# Editing an antibody Fv against a Sphingobacteriaceae CSD domain-containing protein

The target was a CSD domain-containing protein from Sphingobacteriaceae: MYTGVIKWYNPIRGFGFIAPDGGKEMVYADNQKLIGIYRRSLVVGTKVRFDLEQGQVGCQATNIVVLNMGFD

The starting Fv, numbered sequentially along each chain, was: VH: QVQLVQSGAEVKKPGASVKVSCKAFGYTSTYYFIHWVRQAPGQGLEWVGWIFIELGFTRYAQKFQGRVTMTRDTSISTAYMELSRLRSDDTAVYYCARLPLKGDDDPESWGQGTMVTVSS VL: DIQMTQSPSSVSASVGDRVTIACQASQYISNDLNWYQQRPGKAPQLLIYAASNLESGVPSRFSGSGSGTDFTLTINSLQPEDFATYYCQQSKILPFTFGGGTKLEIK

Computed backbone of the complex, before any changes:
Amino acid sequence: MYTGVIKWYNPIRGFGFIAPDGGKEMVYADNQKLIGIYRRSLVVGTKVRFDLEQGQVGCQATNIVVLNMGFD
Amino acid sequence: QVQLVQSGAEVKKPGASVKVSCKAFGYTSTYYFIHWVRQAPGQGLEWVGWIFIELGFTRYAQKFQGRVTMTRDTSISTAYMELSRLRSDDTAVYYCARLPLKGDDDPESWGQGTMVTVSS
Amino acid sequence: DIQMTQSPSSVSASVGDRVTIACQASQYISNDLNWYQQRPGKAPQLLIYAASNLESGVPSRFSGSGSGTDFTLTINSLQPEDFATYYCQQSKILPFTFGGGTKLEIK
């Protein structure tokens, strides 16, 4: 289990990159690996929890959960 | 509509470095990966690595770690692959390519290839 | 790394023939397999992605099948432009790996 922050995200392309806590290499994040109904909530700076796996772009995030859902 | 055009052939001695360029035409954004794939004469294809153009992030095949550097210059839509400490078994055609990404509709495309010959 | 084994390494065939090329992965890759055609002196071109989907502009005489570890490319009714080398490639995990190629020659 890892935590990090969305560093870059494109909602049209449906992917982005997570900056893991502790200054590790950026991790690819596919929008379809989000858990639950909050896939639309990703913006730069969003805090997430995730697992790591190997995939088509290398080390990538899975089981991605947003840790701080905004309320308006 | 998408085109990748590579720099010309190179002849190098063992121990030297080579830097191959790959200029992209017809792209409307920087939100794509450029892969590098090589092919030794009369042999098959070998993946070298990728660079994500927008952010400059890279991943390299383990056999090239420490010898390959991929960079880009978004102002001229150009990606680069530099391979150092060349050996004779680095002799190959080097391709830049956009390869299929699962869940993405990006068109596949290949540069024309750059022959790199390493001879003593 | 995932090894990709292609067979046969070469085939002699005539225009109008049907050819089947096999590709086997050393471990499970789901349907994450692509097929490429490479004509002499040219870059590879994508024919089939995700094991069975034709890339846009590819003639319907090409078809792909399989999942898991065993895959096939079938070319029905060969045309003169089909004489080339064919490569499979797994796209499940890095590094991407290619089969050794199958050279299709006219005879």
């Amino acid at each position: 289990m890892y935590t990090g922050v969305i560093k870059w995200y494109n909602p049209i392309r449906g992917f982005g990159f997570i900056a893991p806590d502790g200054g590790k290499e950026m991790v690819y994040a596919d929008n379809q690996k989000l858990i639950g109904i909050y896939r639309r909530s990703l913006v730069v700076g969003t805090k997430v929890r995730f697992d790591l796996e190997q995939g088509q772009v290398g080390c990538q995030a899975t089981n991605i959960v947003v840790l701080n859902m905004g309320f308006d | 509509q998408v085109q990748l055009v590579q720099s010309g052939a190179e002849v190098k001695k063992p121990g030297a470095s080579v830097k191959v360029s790959c200029k992209a035409f017809g792209y409307t954004s920087t939100y794509y990966f450029i892969h590098w794939v090589r092919q030794a004469p009369g042999q098959g294809l070998e993946w070298v690595g990728w660079i994500f153009i927008e952010l400059g992030f890279t991943r390299y095949a383990q056999k090239f770690q420490g010898r390959v550097t991929m960079t880009r210059d978004t102002s001229i839509s150009t990606a680069y692959m530099e391979l150092s400490r060349l050996r004779s078994d680095d002799t190959a055609v080097y391709y830049c390519a956009r390869l299929p990404l699962k869940g993405d509709d990006d068109p596949e495309s290949w540069g024309q290839g750059t022959m790199v010959t390493v001879s003593s | 790394d995932i090894q990709m084994t292609q067979s046969p390494s070469s085939v002699s065939a005539s225009v109008g023939d049907r050819v089947t090329i096999a590709c086997q992965a050393s471990q499970y890759i789901s349907n994450d397999l692509n097929w490429y055609q490479q004509r002499p002196g040219k870059a590879p071109q994508l024919l089939i992605y995700a094991a069975s989907n034709l890339e846009s502009g590819v003639p319907s005489r090409f078809s792909g099948s399989g999942s898991g570890t065993d895959f096939t490319l079938t070319i029905n009714s060969l045309q003169p432009e089909d004489f080339a080398t064919y490569y499979c490639q797994q796209s499940k995990i890095l590094p991407f790996t290619f089969g050794g190629g199958t050279k299709l020659e006219i005879k």

All structures and binding effects here are model predictions, and experiments might show otherwise.

## Trial 1: H:R59L and L:S91T

Predicted binding deteriorated sharply after H:R59L and L:S91T (H: and L: mark the binder's heavy and light chains; target residues have no prefix). H:R59 had formed a salt bridge with E25 and a hydrogen bond to the M26 backbone, while L:S91 only grazed Q56. The variant could not be placed reliably on the target. Leucine may have been too greasy for those polar partners, but neither edit was tested alone.

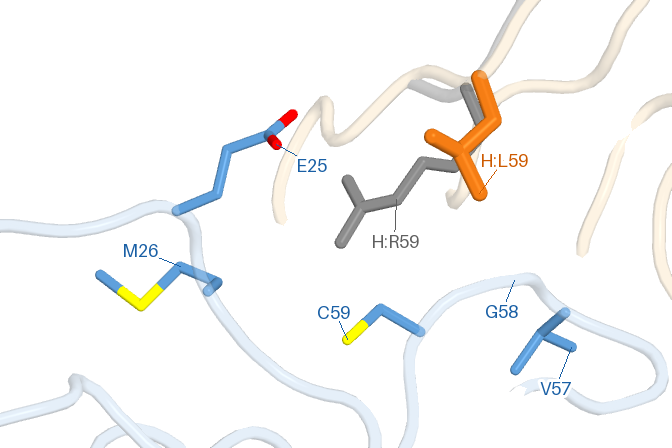
H:R59L overlaid on the earlier pose near E25 and M26, with the old side chain gray, the new one orange and target residues blue. Dashes in these pictures mark polar contacts in a single prediction; only those that persist from model to model count as bonds in the text.

## Trial 2: H:F33Y

After H:F33Y, the binder showed a large loss in predicted affinity relative to the start. H:F33 had nestled against F15, F17, Y28 and V57, and with tyrosine no convincing complex emerged. Tyrosine adds only a hydroxyl, so this hydrophobic patch probably lacked the room or a hydrogen-bond partner for it.

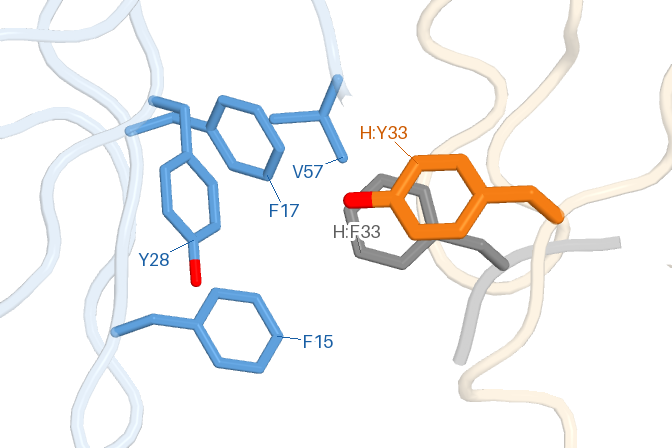
H:F33Y beside target F15, F17, Y28 and V57.

## Trial 3: H:G103P

Introducing H:G103P brought an improvement in predicted binding, making this the best design so far. Neither residue kept a steady contact with the target, but nearby contacts shifted. H:L101 took over packing against Y28 from H:F33, and a backbone hydrogen bond to Q56 from H:K102. H:K102 gained a hydrogen bond to the G14 backbone, and H:D104 lost its salt bridge with R13. Proline restricts the backbone, so it may have held CDR-H3 in a more suitable shape.

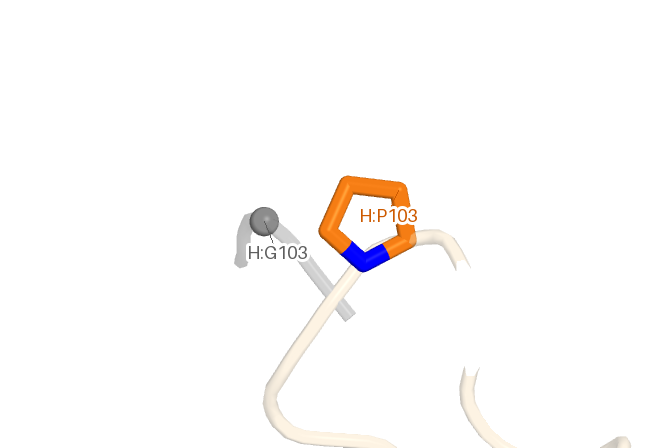
H:G103P, with the old binder overlaid on the new pose and no target residue near enough to draw.

## Trial 4: H:K102F

Modelled binding deteriorated greatly after H:K102F. In the best design so far, the lysine made a salt bridge with D30 and a hydrogen bond to the G14 backbone. Phenylalanine traded both for packing against F15, and H:Y31 lost its backbone hydrogen bond to R13. An aromatic contact apparently could not replace those polar links.

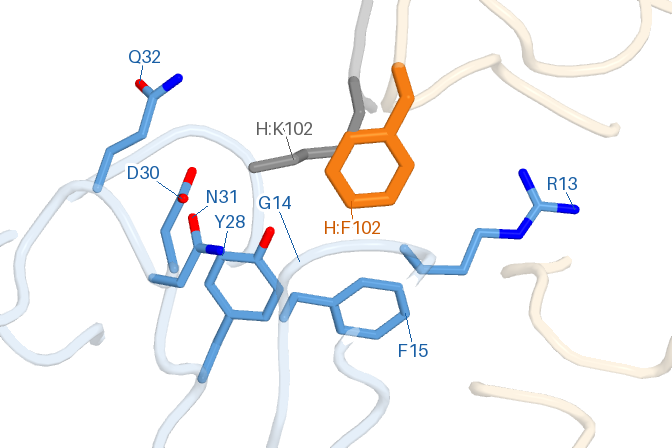
H:K102F among target R13, G14, F15 and D30.

## Trial 5: L:L94F

After L:L94F, computed affinity fell far below that of the best design so far. The CDR-L3 leucine had rested against Q56, V57 and G58, with its backbone hydrogen-bonded to that of G55. The variant had no dependable binding pose, perhaps because the bulkier ring could not fit so close to this target loop.

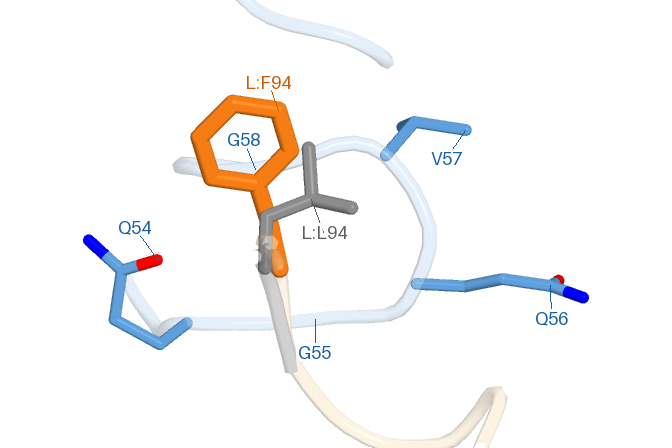
L:L94F next to target residues Q54 to G58.

## Trial 6: H:K102G

Introducing H:K102G gave a steep decline in predicted binding. Glycine made a backbone hydrogen bond to Q56, and H:F33 regained Y28, but the links to D30 and G14 were gone. With both a large and a tiny replacement faring poorly, lysine's long reach and charged tip seemed to be what mattered.

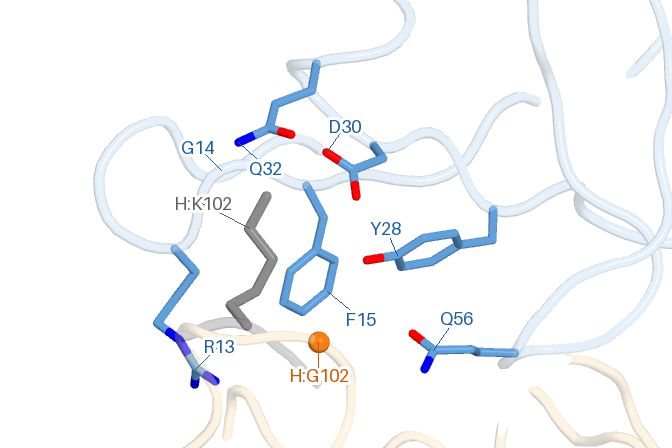
H:K102G with target G14, D30 and Q56.

## Trial 7: H:R59D

Binding was predicted to deteriorate severely after H:R59D. Arginine had paired with E25 and bonded to the M26 backbone, whereas the aspartate variant yielded no trustworthy complex. Putting a negative charge near the negative E25 plausibly turned attraction into repulsion.

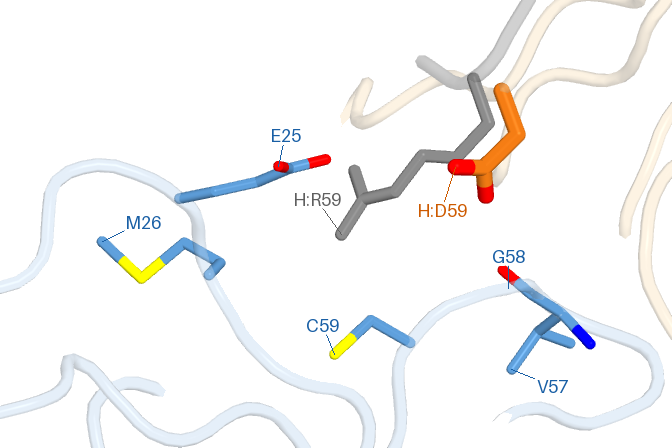
H:R59D overlaid on the earlier pose, near target E25 and M26.

## Trial 8: H:Y31G

After H:Y31G, predicted affinity was about level with the best design so far, and the edit was not kept. Tyrosine's packing against W8, N10 and R13 disappeared, while the backbone hydrogen bond to R13, which needs no side chain, survived. The ring apparently contributed little despite its contacts.

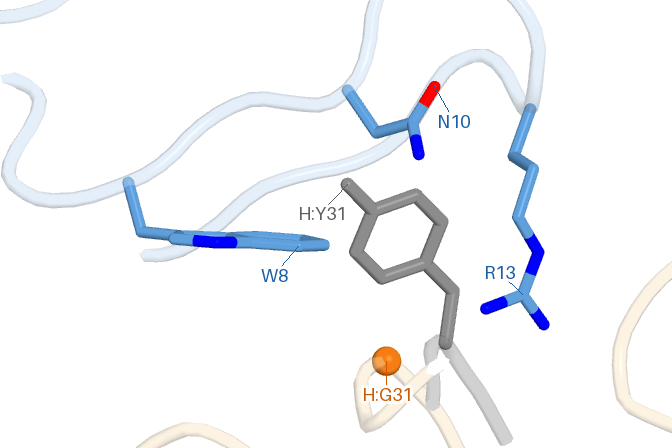
H:Y31G beside target W8, N10 and R13.

## Trial 9: H:Y31D

Introducing H:Y31D produced an improvement in modelled binding, and the edit was carried forward. Aspartate retained the packing against W8 and R13 and the backbone hydrogen bond, then added a hydrogen bond to N10 and a salt bridge with R13. A small acidic side chain likely complemented that amide and positive charge better than the ring had.

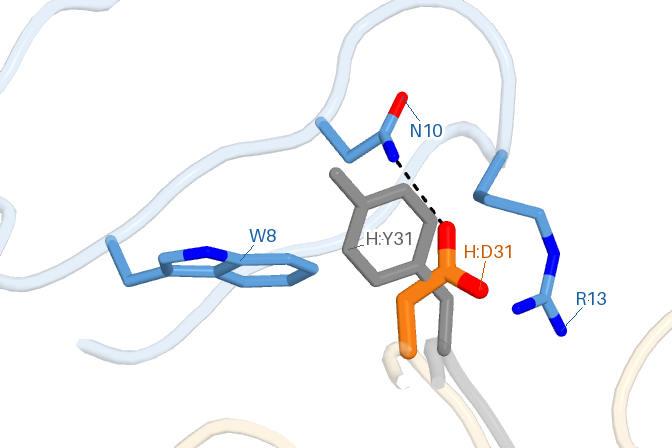
H:Y31D beside target W8, N10 and R13.

## Trial 10: H:F52R

Computed binding worsened dramatically after H:F52R. This CDR-H2 phenylalanine had lain against W8, F15 and F17, an aromatic cluster on the target's strands. With arginine, the binder's placement became uncertain. Losing ring-to-ring packing and burying a charge among nonpolar groups were the likely costs.

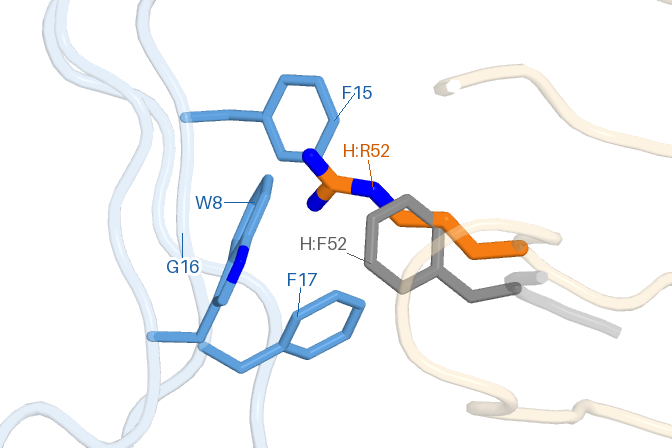
H:F52R overlaid on the earlier pose, by target W8, F15 and F17.

## Trial 11: L:F96L

After L:F96L, the binder roughly matched the best design so far in predicted affinity, so phenylalanine stayed. Leucine only brushed Q56, where the ring had packed, and the backbone hydrogen bonds from L:K92 to Q56 and L:L94 to G55 were lost. The contacts did not explain why this cost so little.

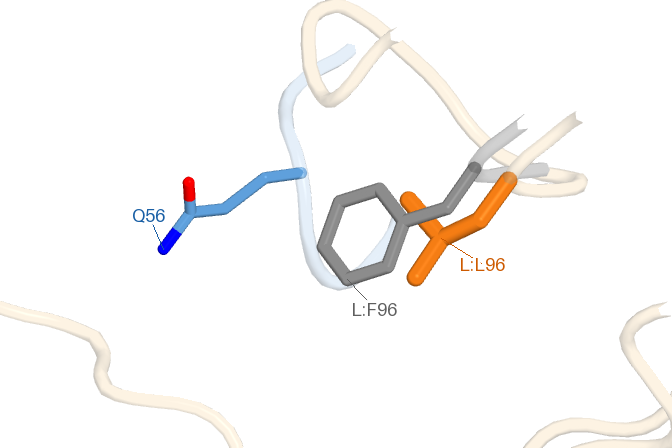
L:F96L next to target Q56.

## Trial 12: H:F33G

Introducing H:F33G led to a large decline in expected binding. Glycine kept none of the ring's packing against F15, F17 and V57. H:W50 also lost its hydrogen bond to the V57 backbone, and H:L101 its packing against Y28 and Q56. New contacts from H:L55 to F17 and H:K102 to F15 did not compensate, suggesting that the ring both filled the patch and supported its neighbours.

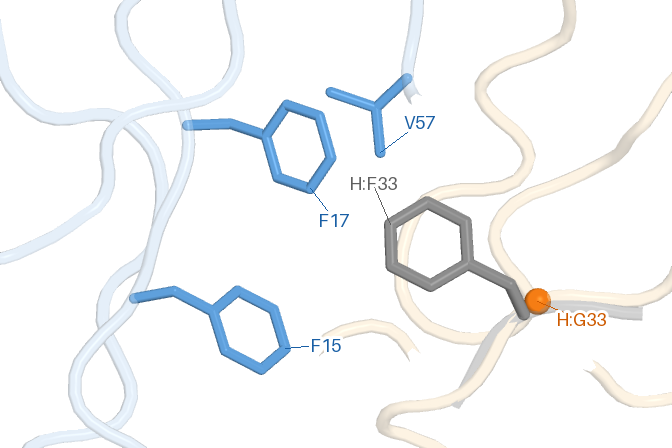
H:F33G with target F15, F17 and V57.

## Trial 13: H:D31K and L:L94G

Predicted binding deteriorated heavily after H:D31K and L:L94G. The aspartate had engaged W8, N10 and R13, and the leucine the loop from G55 to G58, but the variant could not be positioned with confidence. Lysine may have repelled R13, while glycine offered no side chain to pack. Their shares of the loss could not be separated.

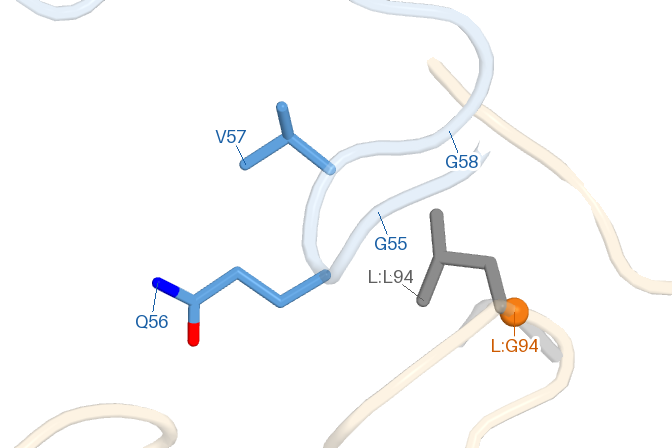
L:L94G overlaid on the earlier pose, along target G55 to G58.

## Trial 14: H:F57L and H:R59N

After H:F57L and H:R59N, the binder showed a gain in predicted affinity over the best design so far, and both edits were kept. H:L57 packed against F17 and M26 as phenylalanine had, and H:L55 picked up contact with F17. H:N59 gave up arginine's bonds to E25 and M26 and merely skimmed V57 and G58.

The E25 salt bridge was therefore dispensable in this combination. Smaller side chains may have let CDR-H2 settle better, with asparagine avoiding both leucine's greasiness and aspartate's charge at H:59, though neither edit could be credited alone.

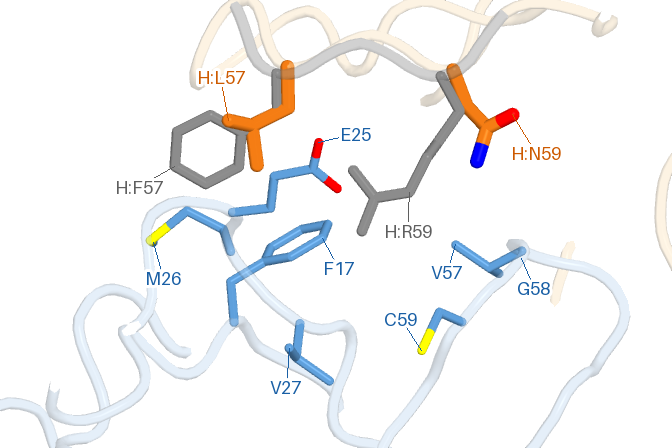
H:F57L and H:R59N near target F17, E25, M26, V57 and G58.

## Trial 15: H:L55R and L:F96P

Introducing H:L55R and L:F96P brought a sharp decline in modelled binding. H:L55 had leaned on W8 and F17, and L:F96 on Q56, but no reliable pose was found for the variant. A charge beside the aromatic cluster, a proline distorting CDR-L3, or both could have been responsible.

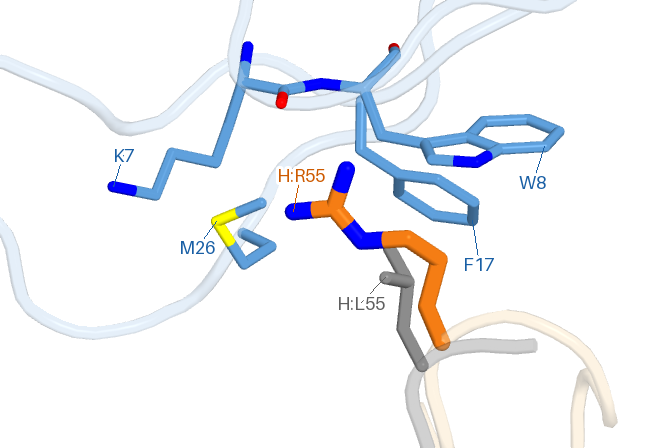
H:L55R overlaid on the earlier pose, near target K7, W8, F17 and M26.

## Trial 16: H:L101V

Predicted binding remained comparable after H:L101V, which was not adopted. Valine preserved the packing against F15 and Y28 and the backbone hydrogen bond to Q56, but no longer packed against Q56 or V57. H:F33 gained contact with Y28, perhaps offsetting the shorter reach.

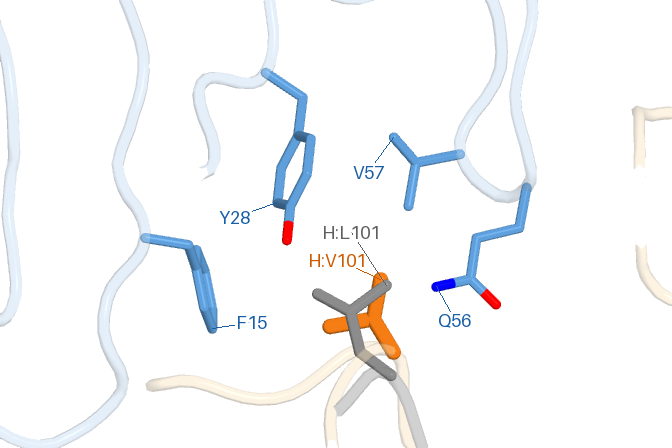
H:L101V among target F15, Y28, Q56 and V57.

## Trial 17: L:K92E

After L:K92E, computed affinity was on a par with the best design so far, and lysine was retained. Both residues made the same backbone-to-backbone hydrogen bond with Q56. Reversing the charge probably mattered little because the side chain took no part in that contact.

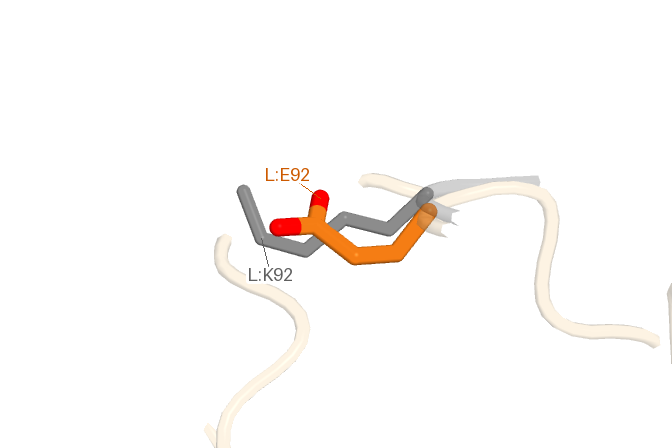
L:K92E, with no target residue near enough to draw.

## Trial 18: H:E54I

Introducing H:E54I gave no clear shift in predicted binding, and the edit was left out. Isoleucine touched W8 as glutamate had, while H:F33 lost contact with F15 and H:K102 lost hydrogen bonds to N31 and the R13 backbone. A more hydrophobic partner for W8 may have balanced those losses, though the contacts left this unresolved.

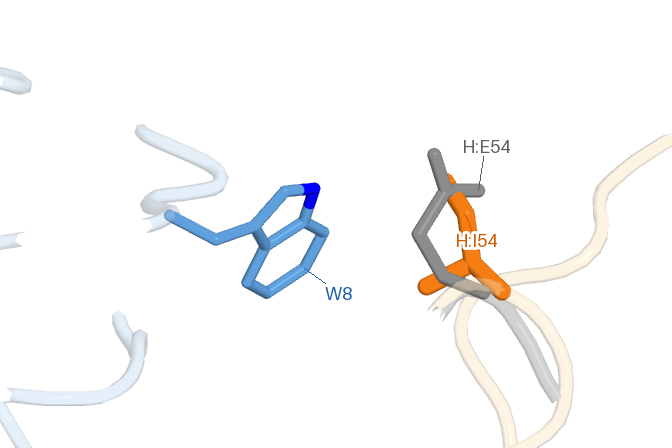
H:E54I beside target W8.

## The overall best design

The best design carried H:Y31D, H:F57L, H:R59N and H:G103P, with the light chain unchanged. It was predicted to bind far better than the start, and its interface was modelled with confidence.

Its sequence was: VH: QVQLVQSGAEVKKPGASVKVSCKAFGYTSTDYFIHWVRQAPGQGLEWVGWIFIELGLTNYAQKFQGRVTMTRDTSISTAYMELSRLRSDDTAVYYCARLPLKPDDDPESWGQGTMVTVSS VL: DIQMTQSPSSVSASVGDRVTIACQASQYISNDLNWYQQRPGKAPQLLIYAASNLESGVPSRFSGSGSGTDFTLTINSLQPEDFATYYCQQSKILPFTFGGGTKLEIK

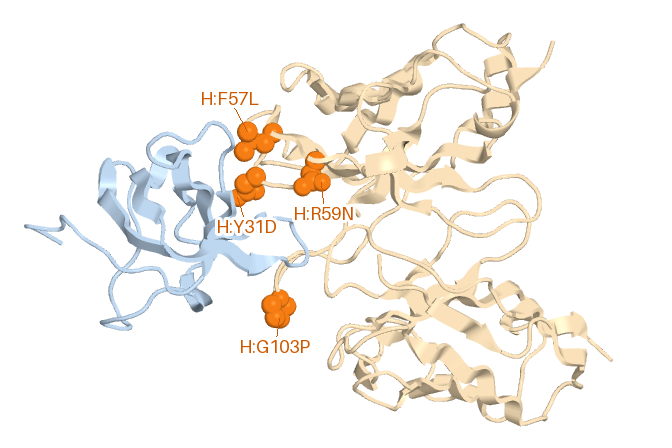
The whole final complex, with the target pale blue, the binder pale orange and side chains that differ from the start as orange spheres.

## What this target wants from a binder

The predictions favored a nonpolar surface over the target's W8, F15 and F17, built around phenylalanines at H:33 and H:52. Leucines at H:55 and H:57 flanked them, and either leucine or valine served at H:101. Against the target loop from G55 to G58, leucine was the preferred fit at L:94.

Around that core, they favored complementary charges: aspartate at H:31 for R13 and N10, and lysine at H:102 for D30 and the nearby backbone. Proline at H:103 helped without a steady contact of its own, and neutral, polar asparagine suited H:59 when paired with H:L57. Positions H:54 and L:92 tolerated the edits tried, and L:96 accepted leucine.

The predictions argued against adding a hydroxyl or removing the ring at H:33, placing arginine at H:52, enlarging L:94 to phenylalanine, stripping the charge from H:102, or putting an acid at H:59 near E25. Positive charges at H:31 and H:55, leucine at H:59, glycine at L:94 and proline at L:96 also looked risky, although each was tried only alongside another edit.